Biochemist: The target is uS11, a small ribosomal subunit protein from Candidatus Shikimatogenerans, and the binder is an 80-residue helical minibinder.

Target sequence: MYKKKINSICNLYIRITYNNIIITLTDILGNVLLWSTSGKMKFKGSKKNTPYSAEIICKDIINKAIKLGLKKVNILVKGIGYTKDVIIKTVYNMNIKIYSIKDITPISHNGCRPSKKRRI

Starting binder: SEEEWEELEEKIEKLADKDPELPWIFNILKQILKEADPEDYAEIKEAAKEIFEDFPDIREEAEEVLEELIEIIEKEAEEQ

Modelled complex:
């Protein structure tokens, strides 16, 4: 027996670095269901973090998720630059309902133990 | 292989003392690598190295932990 469908609502994590875009889809419990990066989509060098690459990476993961039953997402984004707006617009244009958009920046909490209470 | 996972988790906890985001990043990477085909490991490694550039004082240490994570995952893939 196997279940290759997902809940209709998932978390979409978008991490943007200087030369890369990483998009990860997890269920509400944090289990990774799908992922994509600019490298996985065969973008190289300076083309790894462009508006075009962002759109292609996002479409790949969302198309796969729609086939599994995705309808709604919470978007969590970290990174600077214009490509996060491109990704968010692409999700919207693919008819996925966006419950929330958060820019997560967990790097300044010295002495905090974020692994204990924040994900569940 | 439980011993290898325990050693890796200790190294990740040491990184957490320097930046609490790193355990979270490694949890995501672990799950991605367990689901990925081996041909994608190089691309996943390159993406992770770019993330570690945001942590320049521990970048090399984080990259070493990543290499160990990939080695453990490769061993488990062979056992399965």
């Amino acid at each position: 027996m196997y279940k290759k469908k997902i809940n209709s609502i998932c978390n979409l994590y978008i991490r943007i670095t200087y030369n890369n875009i990483i998009i990860t889809l997890t269920d509400i419990l944090g289990n990774v269901l799908l992922w994509s990066t600019s490298g996985k989509m065969k973008f190289k060098g300076s083309k790894k973090n462009t508006p075009y690459s962002a759109e292609i990476i996002c479409k790949d993961i969302i198309n796969k998720a729609i086939k599994l039953g995705l309808k709604k997402v919470n978007i969590l984004v970290k990174g600077i630059g214009y490509t996060k707006d491109v990704i968010i617009k692409t999700v919207y244009n693919m008819n996925i309902k966006i419950y929330s958009i958060k820019d997560i920046t967990p790097i300044s909490h010295n002495g905090c133990r974020p692994s204990k209470k924040r994900r569940i | 292989s439980e011993e290898e996972w325990e050693e890796l988790e200790e190294k990740i906890e040491k990184l957490a003392d320097k930046d609490p985001e790193l355990p979270w990043i490694f949890n995501i990477l672990k799950q991605i690598l367990k689901e990925a085909d081996p041909e994608d490991y190089a691309e996943i490694k390159e993406a992770a190295k770019e993330i570690f550039e945001d942590f320049p004082d521990i970048r090399e240490e984080a990259e070493e932990v990543l290499e160990e994570l990939i080695e453990i995952i490769e061993k488990e893939a062979e056992e399965q």

Where is the site?

Structural biologist: It covers target strands bearing Tyr13, Arg15, Ile22, Thr24, Trp35 and Lys78, nearby loops, and helical residues Gly39, Lys40 and Lys48. The binder meets it with helices 2 and 3. All structures and binding effects here are computed, with no experimental measurements behind them.

Biochemist: Can the first step, Ile32Met with Glu50Asp, be regarded as beneficial for engaging the target?

Structural biologist: Yes, it is predicted to help, and becomes the incumbent, our best design so far. Binder Met32 rests on target Trp35, as isoleucine did. The shorter Asp50 gives up a salt bridge to target Lys48 and several other contacts, but stays against Thr17 and hydrogen-bonds to Asn20. These contacts do not explain the gain.

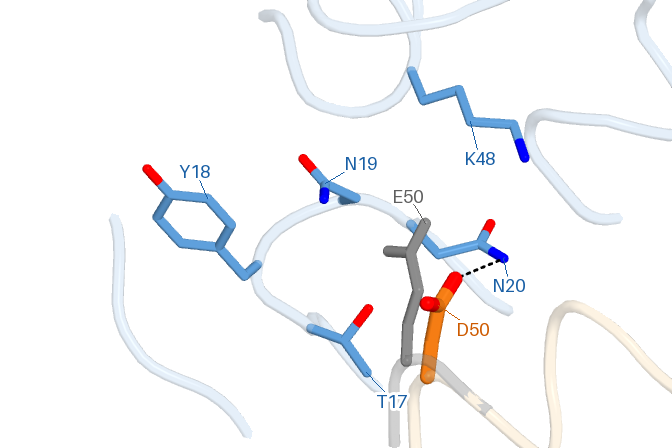
Glu50Asp beside target Thr17, Asn19, Asn20 and Lys48, with the old side chain gray, the new one orange and target residues blue. In every panel, a dashed line is a polar contact in that particular model; only those that persist from model to model count as bonds in the text.

Biochemist: Will the target be bound less tightly after Glu21Ser, Glu43Ala and Ala47Gln?

Structural biologist: Yes, far less tightly by prediction, with no reliable placement of the binder. In the incumbent, Glu21 pairs with target Arg15 and Lys78, Glu43 touches target Gly39, and Ala47 sits on target Ile22. Lost charge pairing or crowding could each be responsible.

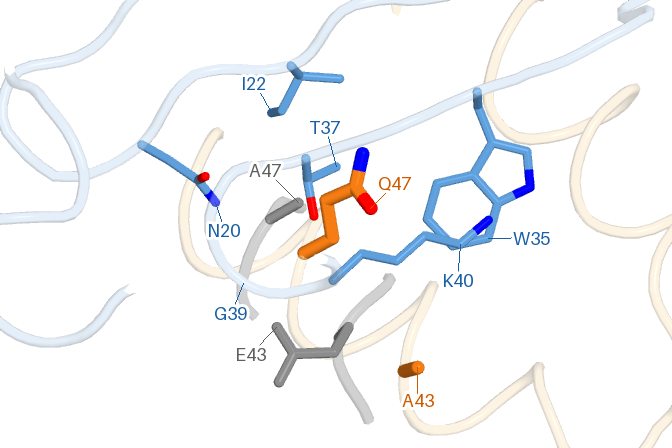
Ala47Gln and Glu43Ala near target Asn20, Ile22, Trp35 and Gly39.

Biochemist: Would Glu21Gln with Ile28Trp disrupt binding?

Structural biologist: Yes, modelled binding suffers. Neutral Gln21 trades both salt bridges for a hydrogen bond to target Lys78. Binder Ile28 only grazed target Val32, whereas tryptophan reaches Ile22 and hydrogen-bonds to Thr24. The binder shifts, perhaps to accommodate the ring, though the missing charge may matter as much.

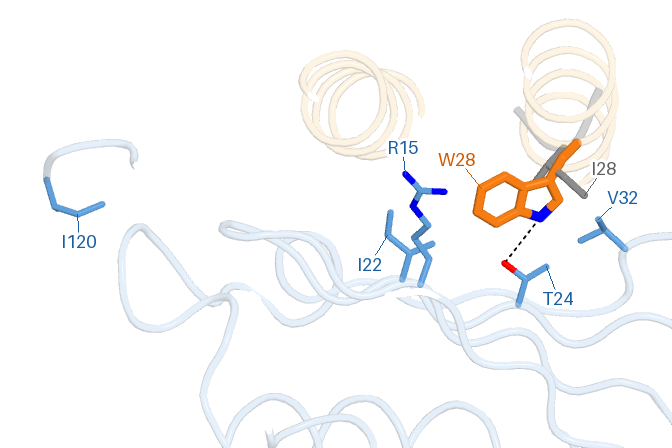
Ile28Trp among target Arg15, Ile22, Thr24 and Val32.

Biochemist: Does Glu21Ser with Asp50Glu represent an improvement?

Structural biologist: No, a predicted regression, and the binder's position is uncertain. Serine cannot reproduce the salt bridges of binder Glu21, and Asp50, which hydrogen-bonded to target Asn20, reverts to the longer acid. Three losing variants now lack Glu21, suggesting its charge matters, although none changes it alone.

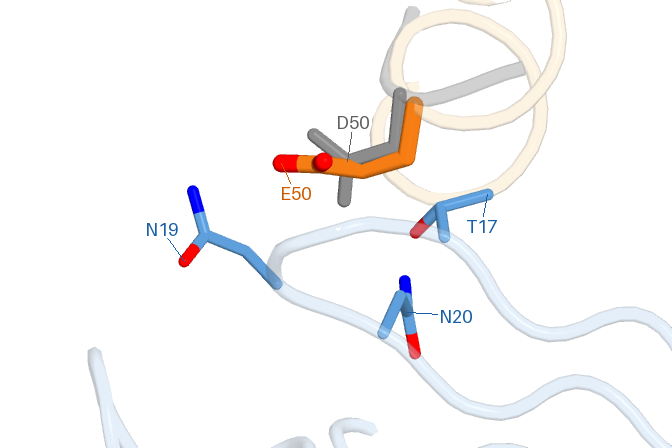
Asp50Glu beside target Thr17, Asn19 and Asn20.

Biochemist: Is Gln31Gly beneficial?

Structural biologist: Yes, it is computed to be, and it is carried forward. Glutamine lay against target Asn31 and Val32, hydrogen-bonding to the latter's backbone, while glycine hardly reaches Val32. However, binder Ile28 now meets target Thr24, and binder Met32 and Glu35 gain contacts with target Trp35. Removing the side chain may let helix 2 settle better.

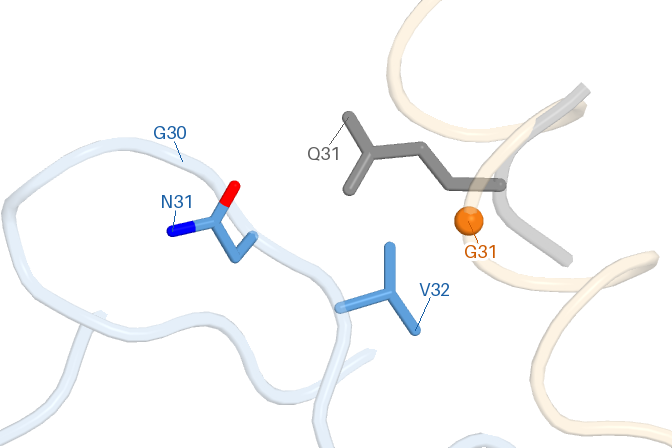
Gln31Gly opposite target Gly30, Asn31 and Val32.

Biochemist: Does Ile28Leu loosen the hold on the target?

Structural biologist: No, the predicted hold is about equally tight, so the incumbent stays. The binder side chain moves from target Thr24 to Tyr13, apparently exchanging one modest nonpolar contact for another.

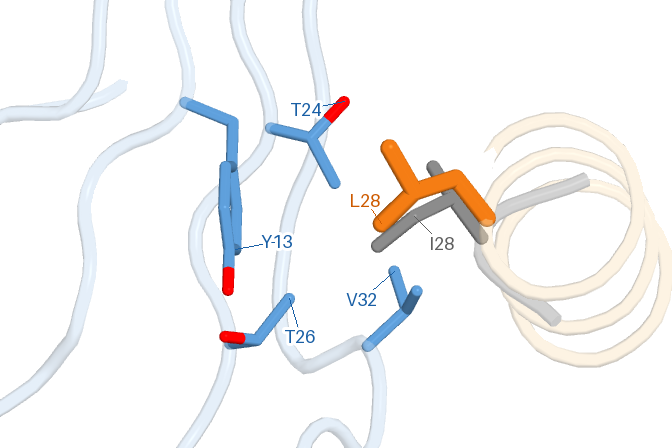
Ile28Leu near target Tyr13, Thr24 and Val32.

Biochemist: Would Ile28Gln with Ile51Leu disrupt binding?

Structural biologist: No, binding looks undisturbed in the model, and we keep the incumbent. Binder Gln28 hydrogen-bonds to target Thr24 where isoleucine simply packed, and Leu51 covers target Arg15 and Ile22 as before. Some contacts with target Trp35 disappear while others form elsewhere. Both positions seem to accept similarly sized replacements.

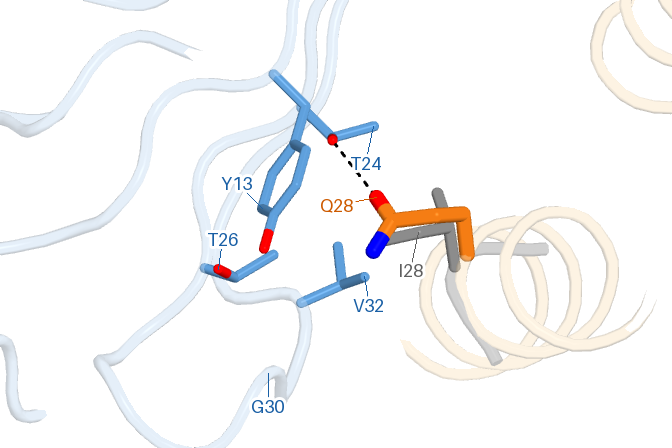
Ile28Gln near target Tyr13, Thr24 and Val32.

Biochemist: Is Glu43Asp an improvement?

Structural biologist: No, predicted binding is neither better nor worse, and Glu43 stays. The shorter acid loses hydrogen bonds to target Thr37 and the Gly39 backbone, but still touches Gly39. Those bonds seem to contribute little, perhaps because water competes for them.

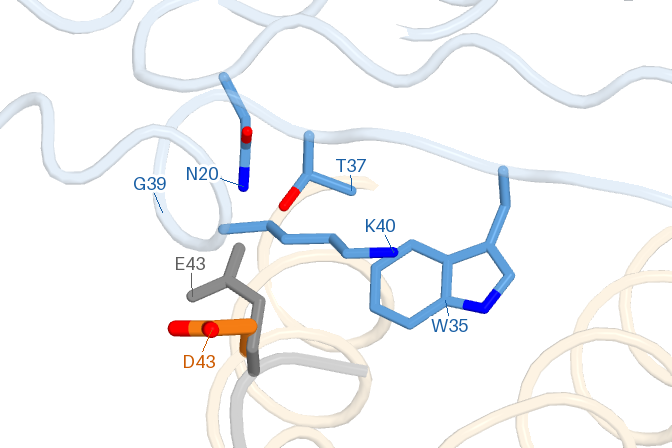
Glu43Asp beside target Thr37, Gly39 and Lys40.

Biochemist: Can Asn27Arg with Glu43Tyr be considered beneficial?

Structural biologist: Yes, the predictions favor it, and both mutations enter the incumbent. Binder Tyr43 gives up the glutamate's hydrogen bonds but spreads across target Trp35, Gly39 and Lys40 and hydrogen-bonds to Lys42. A ring with a polar tip suits that mixed surface. Binder Asn27 only brushed target Gly30 and Arg27 finds no lasting partner, so tyrosine is the likelier contributor, though it is not isolated.

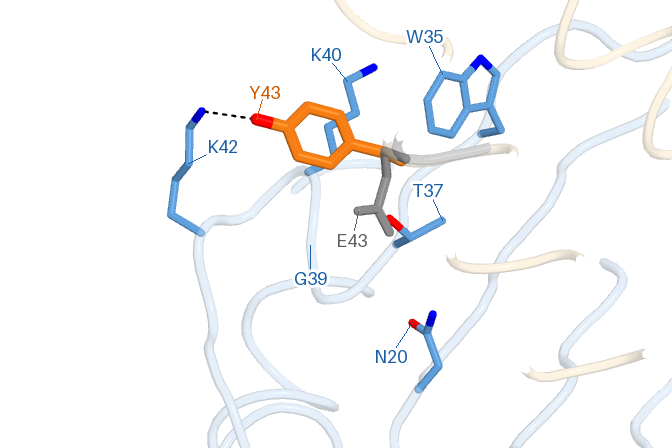
Glu43Tyr among target Trp35, Gly39, Lys40 and Lys42.

Biochemist: Will binding be less tight after Ile25Val and Tyr43Ser?

Structural biologist: Yes, it is expected to weaken. Binder position 25 only skims target Arg15 with either residue. Ser43 retains target Gly39 but loses Trp35, Lys40 and Lys42, which fits the idea that the ring's coverage is useful.

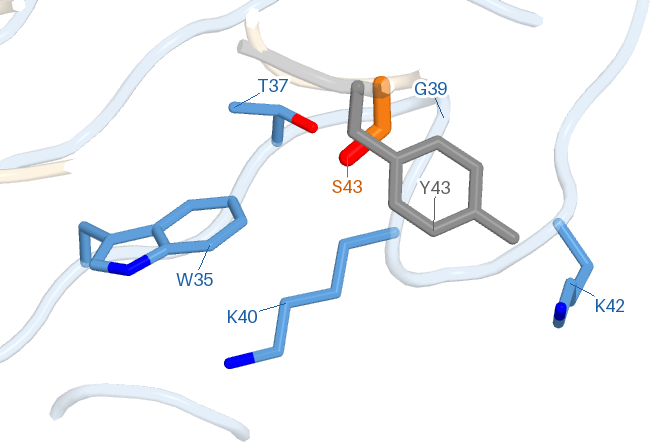
Tyr43Ser near target Trp35, Gly39, Lys40 and Lys42.

Biochemist: Would Ile25Tyr with Ile51Ala disrupt the interaction?

Structural biologist: Yes, severely, according to the prediction. Binder Ile51 lay against target Arg15 and Ile22, and alanine scarcely reaches Arg15 and Thr17. Binder Tyr25 adds only glancing contacts. Since leucine was tolerated at 51, lost nonpolar bulk is a plausible cause, but the tyrosine may share the blame.

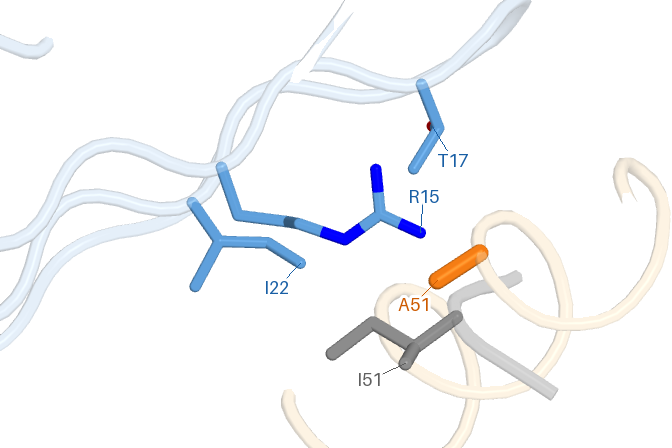
Ile51Ala opposite target Arg15, Thr17 and Ile22.

Biochemist: Do Met32Val, Ala36Pro and Glu46Arg together improve binding?

Structural biologist: No, they bring a large predicted regression. Binder Val32 still touches target Trp35 but lacks methionine's backbone hydrogen bond, and Pro36 leaves that ring, as does binder Glu35. Arg46 replaces a salt bridge to target Lys48 with a like charge. Any of these could be costly.

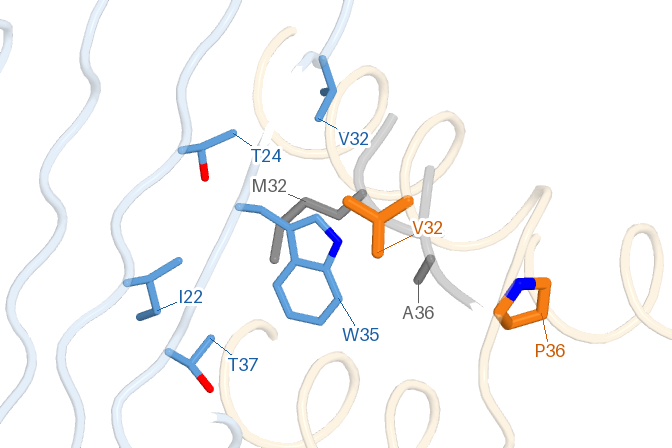
Met32Val and Ala36Pro near target Thr24, Val32 and Trp35.

Biochemist: Is Ile44Leu with Ala47Pro beneficial?

Structural biologist: No, it is detrimental in the model. Binder Leu44 keeps isoleucine's contact with target Trp35, and Pro47 touches target Asn20 and Thr37 as well as Ile22. But binder Tyr43 comes off Trp35, and proline, lacking a backbone amide hydrogen, may strain helix 3.

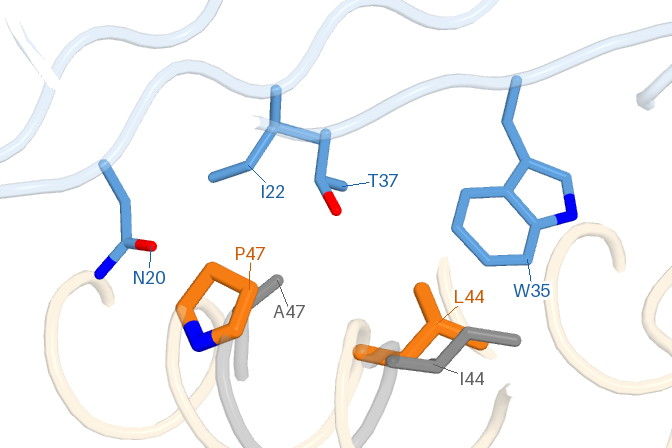
Ala47Pro and Ile44Leu beside target Asn20, Ile22, Trp35 and Thr37.

Biochemist: Will the target be held less tightly after Asp40Glu and Ile44Leu?

Structural biologist: Yes, the computed hold is looser. Both binder positions stay on target Trp35, and Glu40 adds a salt bridge to target Lys40, yet binder Glu35 and Tyr43 lose the tryptophan. Tyr43 does so in both Leu44 variants, hinting that leucine's shape unsettles this cluster.

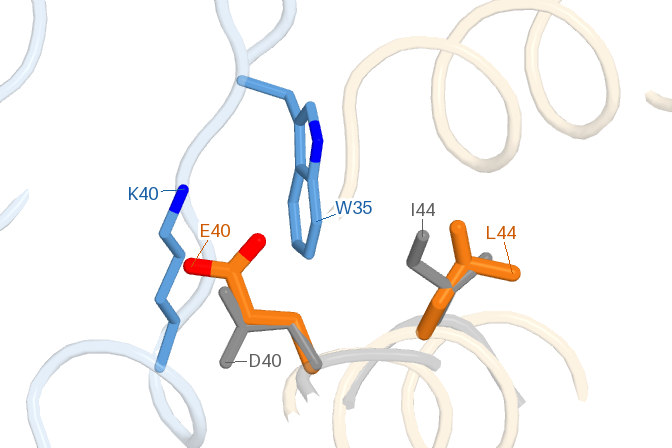
Asp40Glu and Ile44Leu beside target Trp35 and Lys40.

Biochemist: Would Arg27Lys disrupt binding?

Structural biologist: No, predicted binding is essentially unchanged, and arginine stays. Lysine touches target Gly30 and hydrogen-bonds to the Leu29 backbone, where arginine had no stable contact. This edge of the site seems indifferent between the two bases.

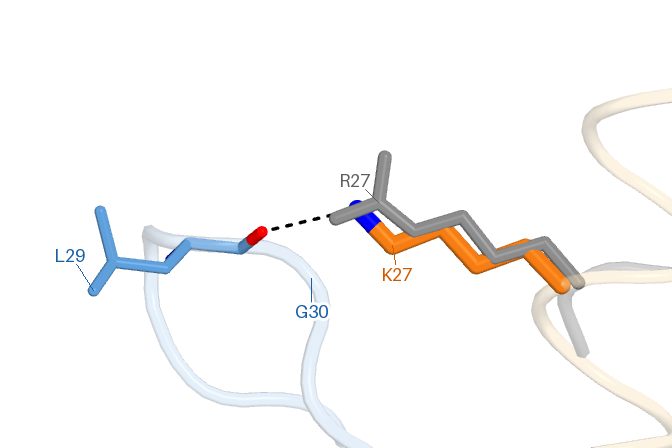
Arg27Lys beside target Leu29 and Gly30.

Biochemist: Does Ala47Asp represent an improvement?

Structural biologist: No, the model shows a regression, attributable here to one mutation. Aspartate adds hydrogen bonds to target Asn20 and Thr37, but puts a charge against nonpolar Ile22, where alanine sat. Binder Glu35 and Tyr43 also lose contacts with target Trp35. Extra bulk and the cost of shedding water probably outweigh the new bonds.

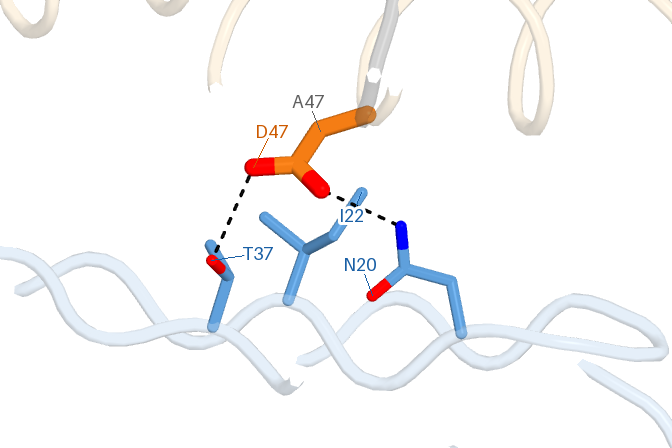
Ala47Asp among target Asn20, Ile22 and Thr37.

Biochemist: Can Glu35Val, Lys49Ile and Phe55Tyr be regarded as beneficial?

Structural biologist: Yes, the trio is predicted to help and becomes the incumbent. Binder Val35 gives up glutamate's contacts with target Lys4 and Trp35 for nonpolar packing on target Val32. Binder Phe55 only grazed target Arg15, while Tyr55, with its added hydroxyl, hydrogen-bonds to Lys78. Binder Trp24 gains target Tyr13, and Asp40 pairs with target Lys40. Position 49 makes no lasting contact either way, and the credit cannot be divided.

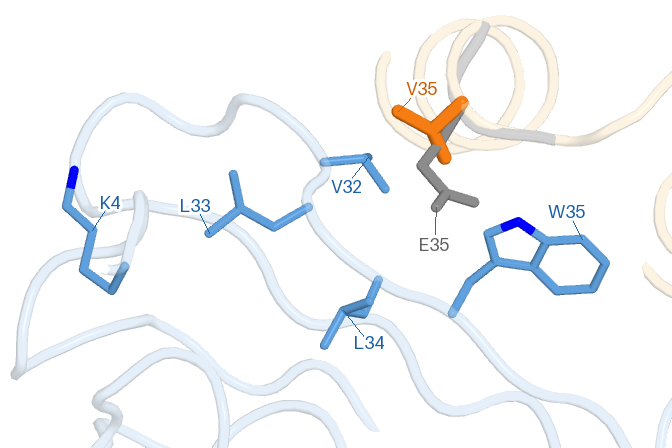
Glu35Val near target Lys4, Val32 and Trp35.

Biochemist: Will the target be bound less tightly after Val35Phe and Ala47Leu?

Structural biologist: Yes, much less tightly by prediction. Binder Phe35 moves from target Val32 to Leu33, and Leu47 presses on target Asn20 as well as Ile22. Binder Ala36 and Asp40 lose target Trp35, and Trp24 loses target Leu76. The larger side chains may be propping the surfaces apart.

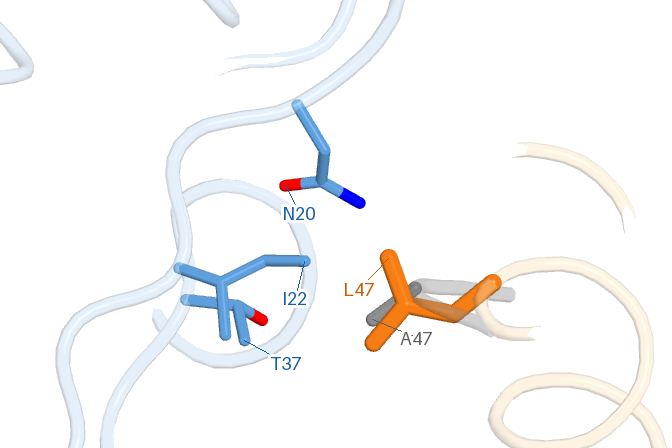
Ala47Leu beside target Asn20, Ile22 and Thr37.

Biochemist: Which design is best overall?

Structural biologist: The incumbent that gained Glu35Val, Lys49Ile and Phe55Tyr, which also carries Asn27Arg, Gln31Gly, Ile32Met, Glu43Tyr and Glu50Asp. Its predicted binding is far better than the starting design's, with a confidently modelled interface.

Final binder: SEEEWEELEEKIEKLADKDPELPWIFRILKGMLKVADPEDYAYIKEAAIDIFEDYPDIREEAEEVLEELIEIIEKEAEEQ

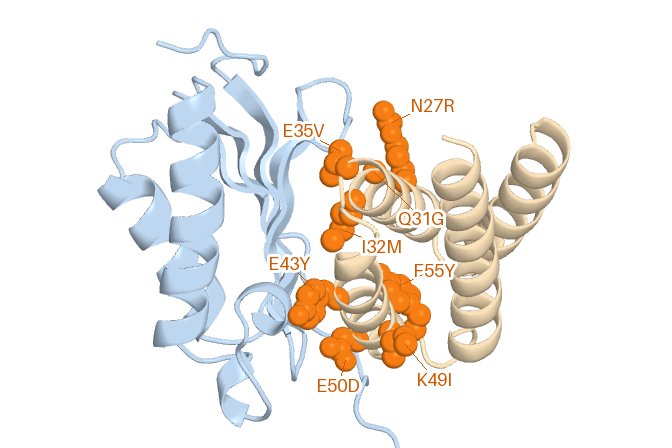
The final complex, with the target pale blue, the binder pale orange and side chains that differ from the start as orange spheres.

Biochemist: So what does this target want from a binder?

Structural biologist: The predictions favor close packing around target Trp35, supplied by binder Met32, Ala36, Asp40, Ile44 and an aromatic Tyr43. Target Ile22 is best met by a small residue at binder position 47 and a larger aliphatic one at 51. Along helix 2, favored designs have glycine at 31, valine at 35 against target Val32, and Trp24 on target Tyr13 and Leu76.

Around that core, they keep acids facing the target's bases: binder Glu21 with Lys78, Asp40 with Lys40, Glu46 with Lys48 and Asp54 with Arg15. Binder Asp50 and Tyr55 add hydrogen bonds to target Asn20 and Lys78. Binder position 27 accepts arginine or lysine, and 28 accepts medium-sized residues.

The predictions argue against enlarging binder Ala47, removing the charge at 21, shrinking 43 or 51 to serine or alanine, and disturbing the cluster on target Trp35, though most of that evidence comes from combined mutations. An added hydrogen bond or salt bridge is not enough to improve modelled binding when the surrounding packing suffers.